Antibody edits against a HEAT repeat domain-containing protein

Our target, from a gammaproteobacterial HEAT repeat domain-containing protein, had this sequence: MPCGAVRALGDTDLGSAVDPVYTAYRDNDNELVRRSVVRVLRRLEEFPGAQDAMLEILEDRLNQADTQ

We started from this antibody Fv: VH: QVQLQQSGPGLVKPSGTLSLTCAVSGASSSSLLFISWVRQSPGRGLEWIGGIASSGRTLYSPSLKSRVTMSVDQPKNQFSLHLTSVTAADTAVYYCARDLFGLDYWGQGTLVTVSS VL: DIQLTQSPSSLSVSVGDRVTITCRASQAVTFFLAWYQQKPGKAPKLLLYAASSLESGVPSRFSGSGSGTDFTLTISSLQPEDFATYYCQHSYTGYFFGGGTKVEIK

The site was mostly helical. One stretch of the target presented E31, R34, R35, V38 and R42, followed by E45 in a loop. Another offered the hydrophobic M54, L55, I57, L58 and L62, alongside R61. Broadly, VL met the first stretch and R61, while VH covered the hydrophobic patch and reached R42 and E45.

Nothing here was assayed: structures and effects on binding alike were model predictions. A script chose the edits, and each candidate was compared with the best design so far, the template. Numbering runs sequentially along each chain. Antibody residues carry VH or VL, and all others belong to the target.

Candidate 1. With VL F31E and VL A50W, the Fv was predicted to bind far more weakly, and no reliable pose emerged. VL F31, in CDR-L1, had rested against E31, R34, R35 and V38, while VL A50 only grazed R35 and V38. Losing the ring or crowding its neighborhood with tryptophan could each have been responsible.

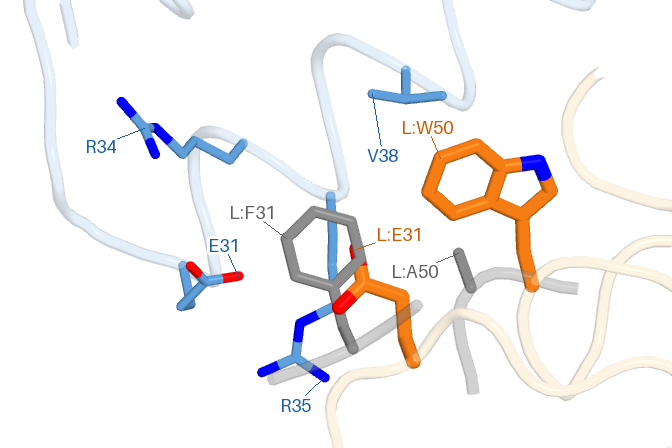
VL F31E and VL A50W near target E31, R34, R35 and V38, with old side chains gray, new ones orange and target residues blue. Dashes in these pictures mark polar contacts in a single prediction; the text counts only contacts that most of the models share.

Candidate 2. VL F32E, also in CDR-L1, gave a poorer predicted binder. The phenylalanine had packed against R61, and the glutamate kept that contact and added a salt bridge. But VL S91 lost its hydrogen bonds to R61, and VL S67 its bond to E31. An exposed charge pair apparently did not repay the loss of the ring and those bonds.

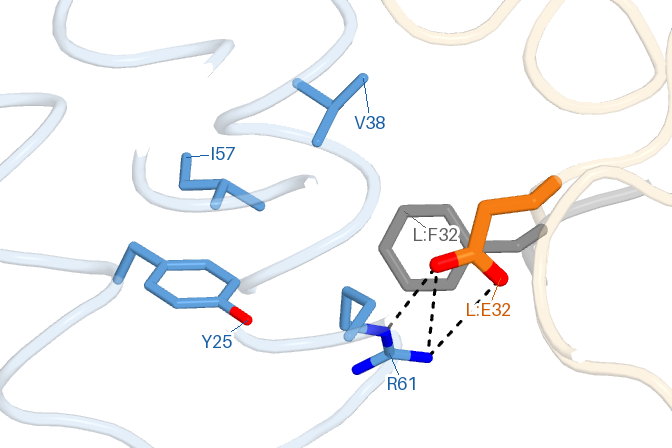
VL F32E with target Y25, V38, I57 and R61.

Candidate 3. Combining VH R98Y with VL T30R, VL F32D and VL E55Y scored far below the template, without a trustworthy pose. The edits removed the salt bridges from VH R98 to E45 and from VL E55 to R42, and again put an acid in place of the ring on R61. VL T30 had hardly touched E31. We could not apportion the damage.

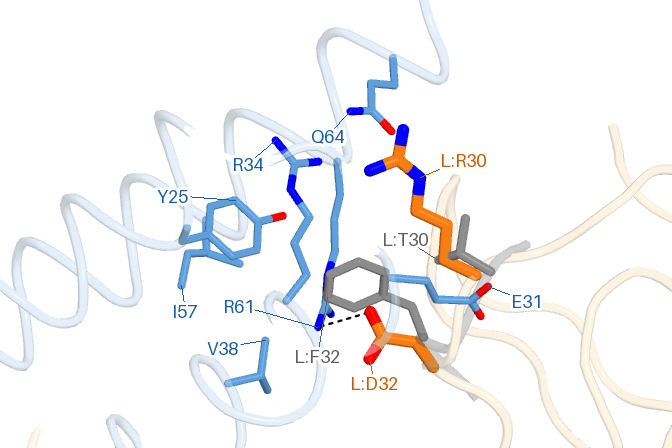
VL T30R and VL F32D with target E31, R34, V38, I57 and R61.

Candidate 4. VH R98Q, VL Y49N, VL S91I and VL Y95S were together predicted to destabilize the complex severely. No dependable pose was found. The original residues had supplied a salt bridge to E45, packing on R42, hydrogen bonds to R61 and a glancing contact with L58 and L62, respectively. Several losses may have added up.

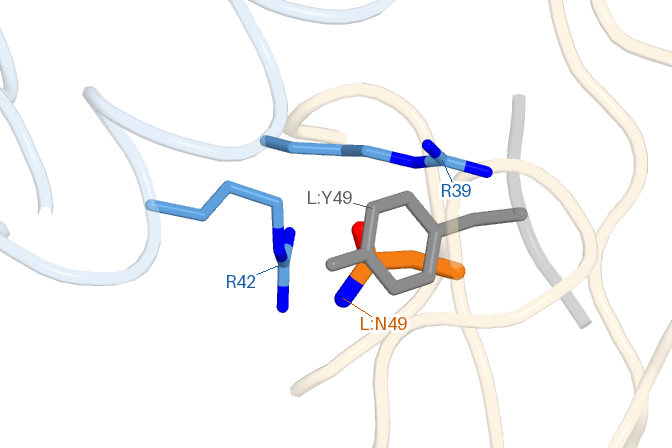
VL Y49N beside target R39 and R42.

Candidate 5. VL Y95P, in CDR-L3, left predicted binding about the same. The tyrosine had only brushed L58 and L62, and proline made no consistent target contact, though a hydrogen bond from VL S91 to R61 disappeared. The ring seemed to contribute little, and we kept the starting template.

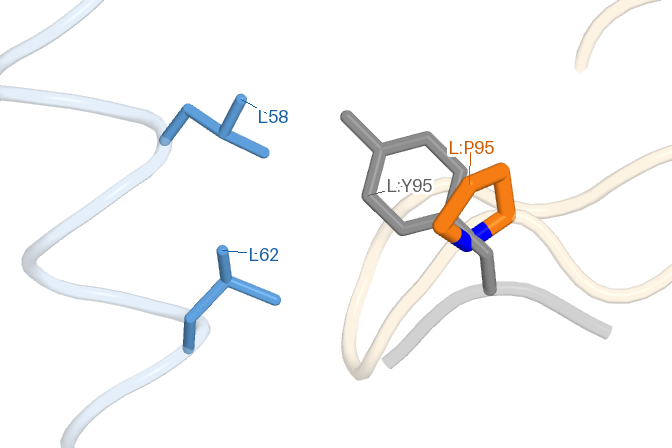
VL Y95P near target L58 and L62.

Candidate 6. The pair VH L100N and VL T30S was expected to make a stronger binder. In CDR-H3, the leucine had lain against E45 and M54. Asparagine retained the backbone hydrogen bond to R42, packed on R42 and Q51, and added hydrogen bonds to E45 and Q51, suggesting that this rim suited a polar group. VL S30 also formed a hydrogen bond to E31. Neither edit was tested alone, and both entered the template.

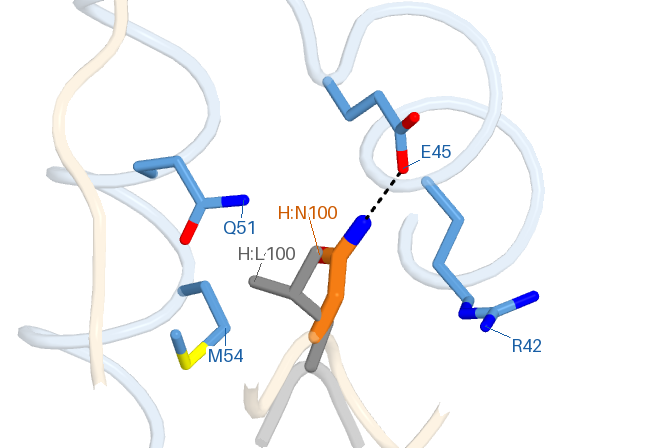
VH L100N among target R42, E45, Q51 and M54.

Candidate 7. VH L59N with VL Y92W scored below the new template. Asparagine still touched L62 from CDR-H2, but offered a polar amide to a hydrophobic side chain. Tryptophan stayed against R61 but lost the backbone hydrogen bond that VL Y92 had made to it. Either change might explain the decline.

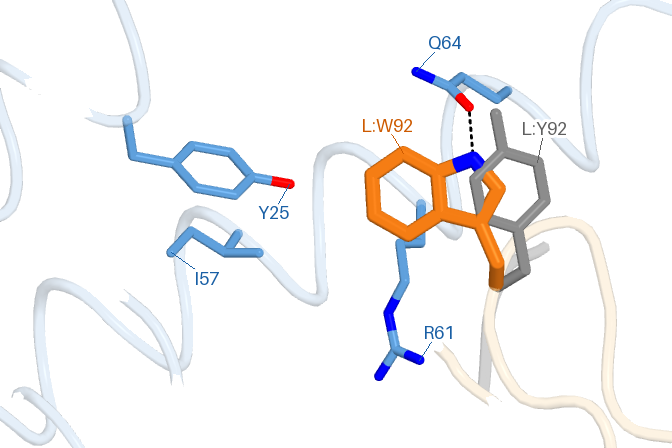
VL Y92W with target Y25, I57, R61 and Q64.

Candidate 8. On its own, VH L59F was predicted to bind more tightly. Leucine had contacted L62, whereas phenylalanine covered both L62 and E59. VH F34 shifted from M54 onto L58 and L62, and VH L32 regained a backbone hydrogen bond to Q51. The broader ring plausibly improved packing around L62, and we carried it forward.

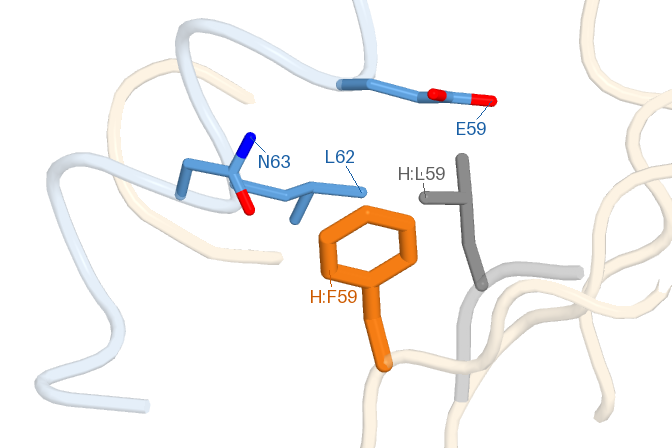
VH L59F against target E59, L62 and N63.

Candidate 9. VH F59K plus VL T93S was expected to be a weaker binder. Lysine kept contact with L62 and formed a salt bridge with D66, but left E59. Serine gave up the threonine's packing on A65. The new charge pair seemed not to compensate for the lost packing, though the two edits were not separated.

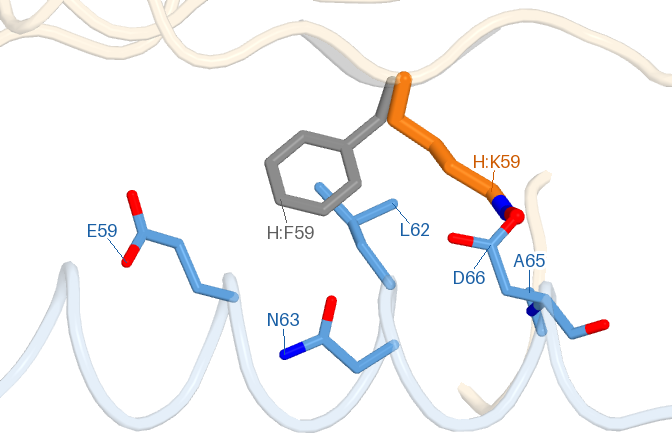
VH F59K with target E59, L62, N63, A65 and D66.

Candidate 10. VL Y49D and VL Y92L produced a much poorer predicted binder. In this template, the framework residue VL Y49 spanned V38, R39 and R42. Aspartate made a salt bridge with R42 but reached neither of the others, and VH F101 lost its packing on R42. VL L92 actually sat closer against R61 than the tyrosine had. The missing ring at VL 49 was therefore the likelier cause, although it was not isolated.

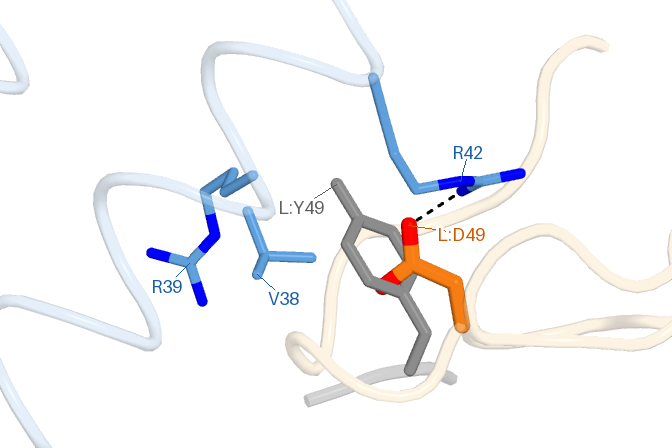
VL Y49D facing target V38, R39 and R42.

Candidate 11. Together, VH F34L and VL F31L were predicted to bind more weakly. In CDR-H1, VH L34 retained L58 and L62 but lost L55. VL L31 retained R34, R35 and V38 but lost E31, and the hydrogen bonds from VL S30 and VL S67 to E31 went too. The smaller side chains apparently covered too little, despite a new salt bridge between VH D99 and R61.

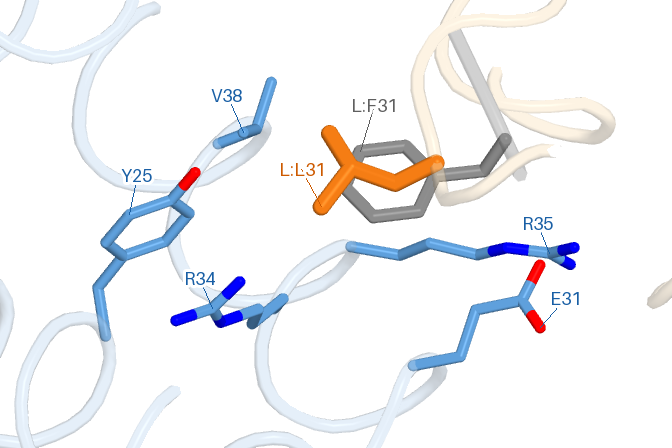
VL F31L with target E31, R34, R35 and V38, in the candidate that also carried VH F34L.

Candidate 12. VL F31L alone scored below the template. Where phenylalanine had contacted E31, R34, R35 and V38, leucine held only R34, and VL S67 again lost its bond to E31. This edit was thus costly by itself, probably because a flat ring covers the arginine stems and valine better than a branched chain does.

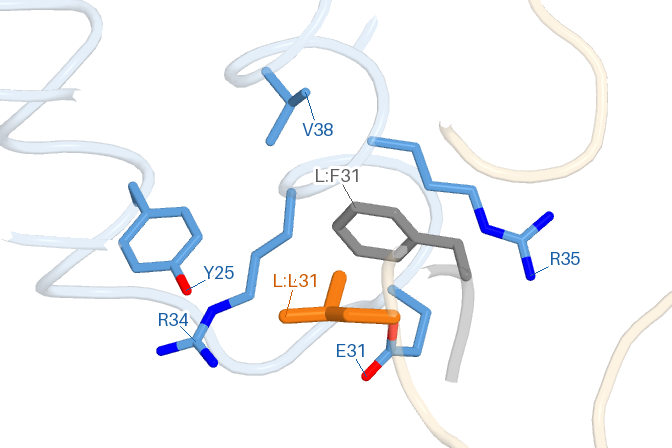
VL F31L alone, with target E31, R34, R35 and V38.

Candidate 13. VH N100K, VL Y49F, VL T93S and VL Y95K were jointly predicted to stabilize the complex. VH K100 replaced the hydrogen bond to E45 with a salt bridge, kept the backbone bond to R42, and lay along R42 and M54. Lysine plausibly suited this spot because it joins a nonpolar stem to a charged tip. VL F49 preserved the packing on V38, R39 and R42, VL K95 still touched L62, and VL S93 loosened the contact with A65. No edit could take sole credit, and all four joined the template.

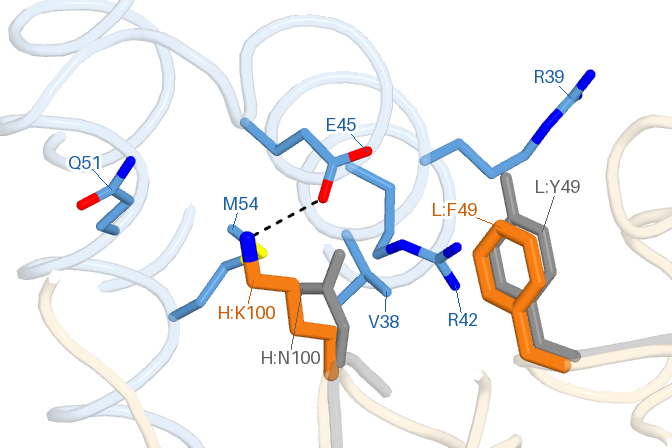
VH N100K and VL Y49F with target V38, R39, R42, E45 and M54.

Candidate 14. VL S30Y scored about level with the template. The hydrogen bond to E31 became a packing contact, while VL F49 slipped off V38. This position seemed to accept either way of meeting E31, and the serine stayed.

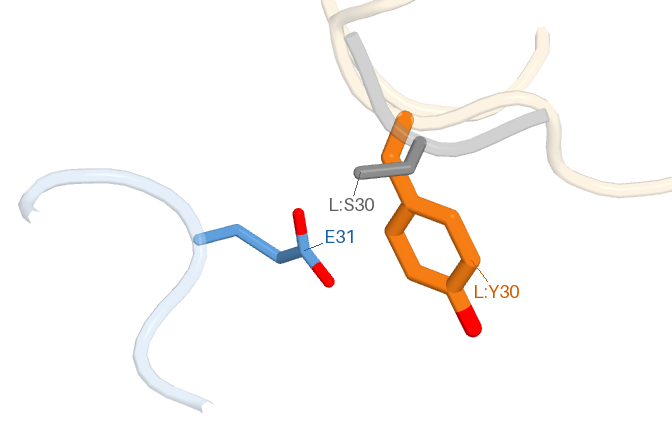
VL S30Y next to target E31.

Candidate 15. VH S31R, VH D99N, VL F49H and VL G94Y gave what was expected to be a far weaker binder, with no credible pose. VH D99 had packed on L58, and VL F49 on V38, R39 and R42. VH S31 and VL G94 had scarcely reached the target, and their bulky replacements may have crowded the interface. The cause remained unresolved.

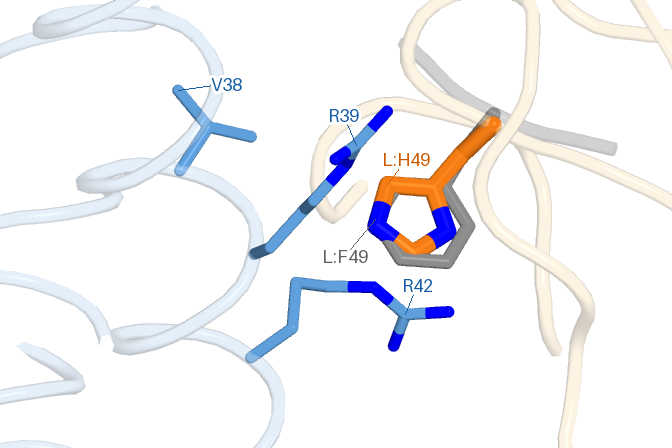
VL F49H near target V38, R39 and R42.

Candidate 16. VH F34D with VL Y92F was predicted to destabilize the complex greatly. VH F34 had packed on L55, L58 and L62, but aspartate only skimmed the first two. VL F92 kept both the packing and the backbone hydrogen bond at R61. That pointed, by inference, to the short, charged side chain facing the leucines.

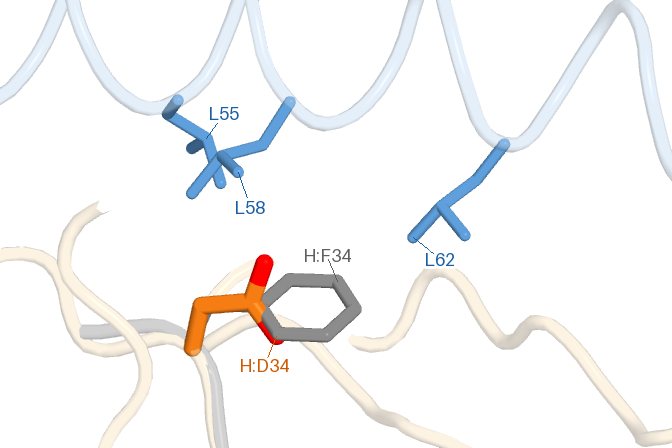
VH F34D opposite target L55, L58 and L62.

Candidate 17. VH F34Y and VL S93D made a poorer predicted binder. Tyrosine held L58 and L62 but lost L55, while aspartate gained contact with A65. VH L32 lost its backbone bond to Q51, and VH D99 and VL K95 came away from L58 and L62, respectively. The added hydroxyl may have disturbed a snug fit, but the new acid could also have contributed.

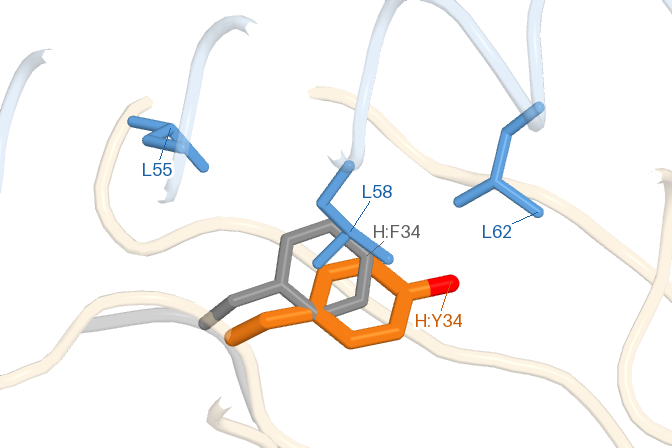
VH F34Y with target L55, L58 and L62.

Candidate 13 was the best overall. It carried VH L59F and VH L100K with VL T30S, VL Y49F, VL T93S and VL Y95K, and it scored far above the starting Fv, with a confidently modelled interface.

Its sequence was: VH: QVQLQQSGPGLVKPSGTLSLTCAVSGASSSSLLFISWVRQSPGRGLEWIGGIASSGRTFYSPSLKSRVTMSVDQPKNQFSLHLTSVTAADTAVYYCARDKFGLDYWGQGTLVTVSS VL: DIQLTQSPSSLSVSVGDRVTITCRASQAVSFFLAWYQQKPGKAPKLLLFAASSLESGVPSRFSGSGSGTDFTLTISSLQPEDFATYYCQHSYSGKFFGGGTKVEIK

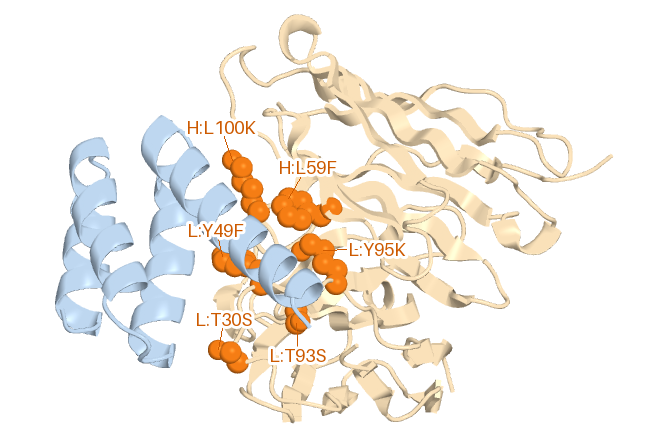
The whole final complex, with the target pale blue, the binder pale orange and side chains that differ from the start as orange spheres.

So what did this target want? The predictions favored aromatic cover on both helical stretches. VH F34 and VH F59 covered the leucine patch, VL F31 lay over R34, R35 and V38, and VL F32 met I57 and R61. VL 49 did well with tyrosine or phenylalanine across V38, R39 and R42. Single edits supported the rings at VH 59, VL 31 and VL 32, while the evidence at VH 34 and VL 49 came from combinations. VH F101, never edited, packed between the stretches.

Around R42 and E45, the favored designs had a polar or positive side chain at VH 100 and retained the salt bridges from VH R98 to E45 and from VH D104 and VL E55 to R42. VL 30 and VL 95 looked more permissive. The predictions argued against shrinking the interface rings or trading them for charges: candidates that did so at VL 32, VL 49 and VH 59 each gained a salt bridge and were still expected to bind more weakly.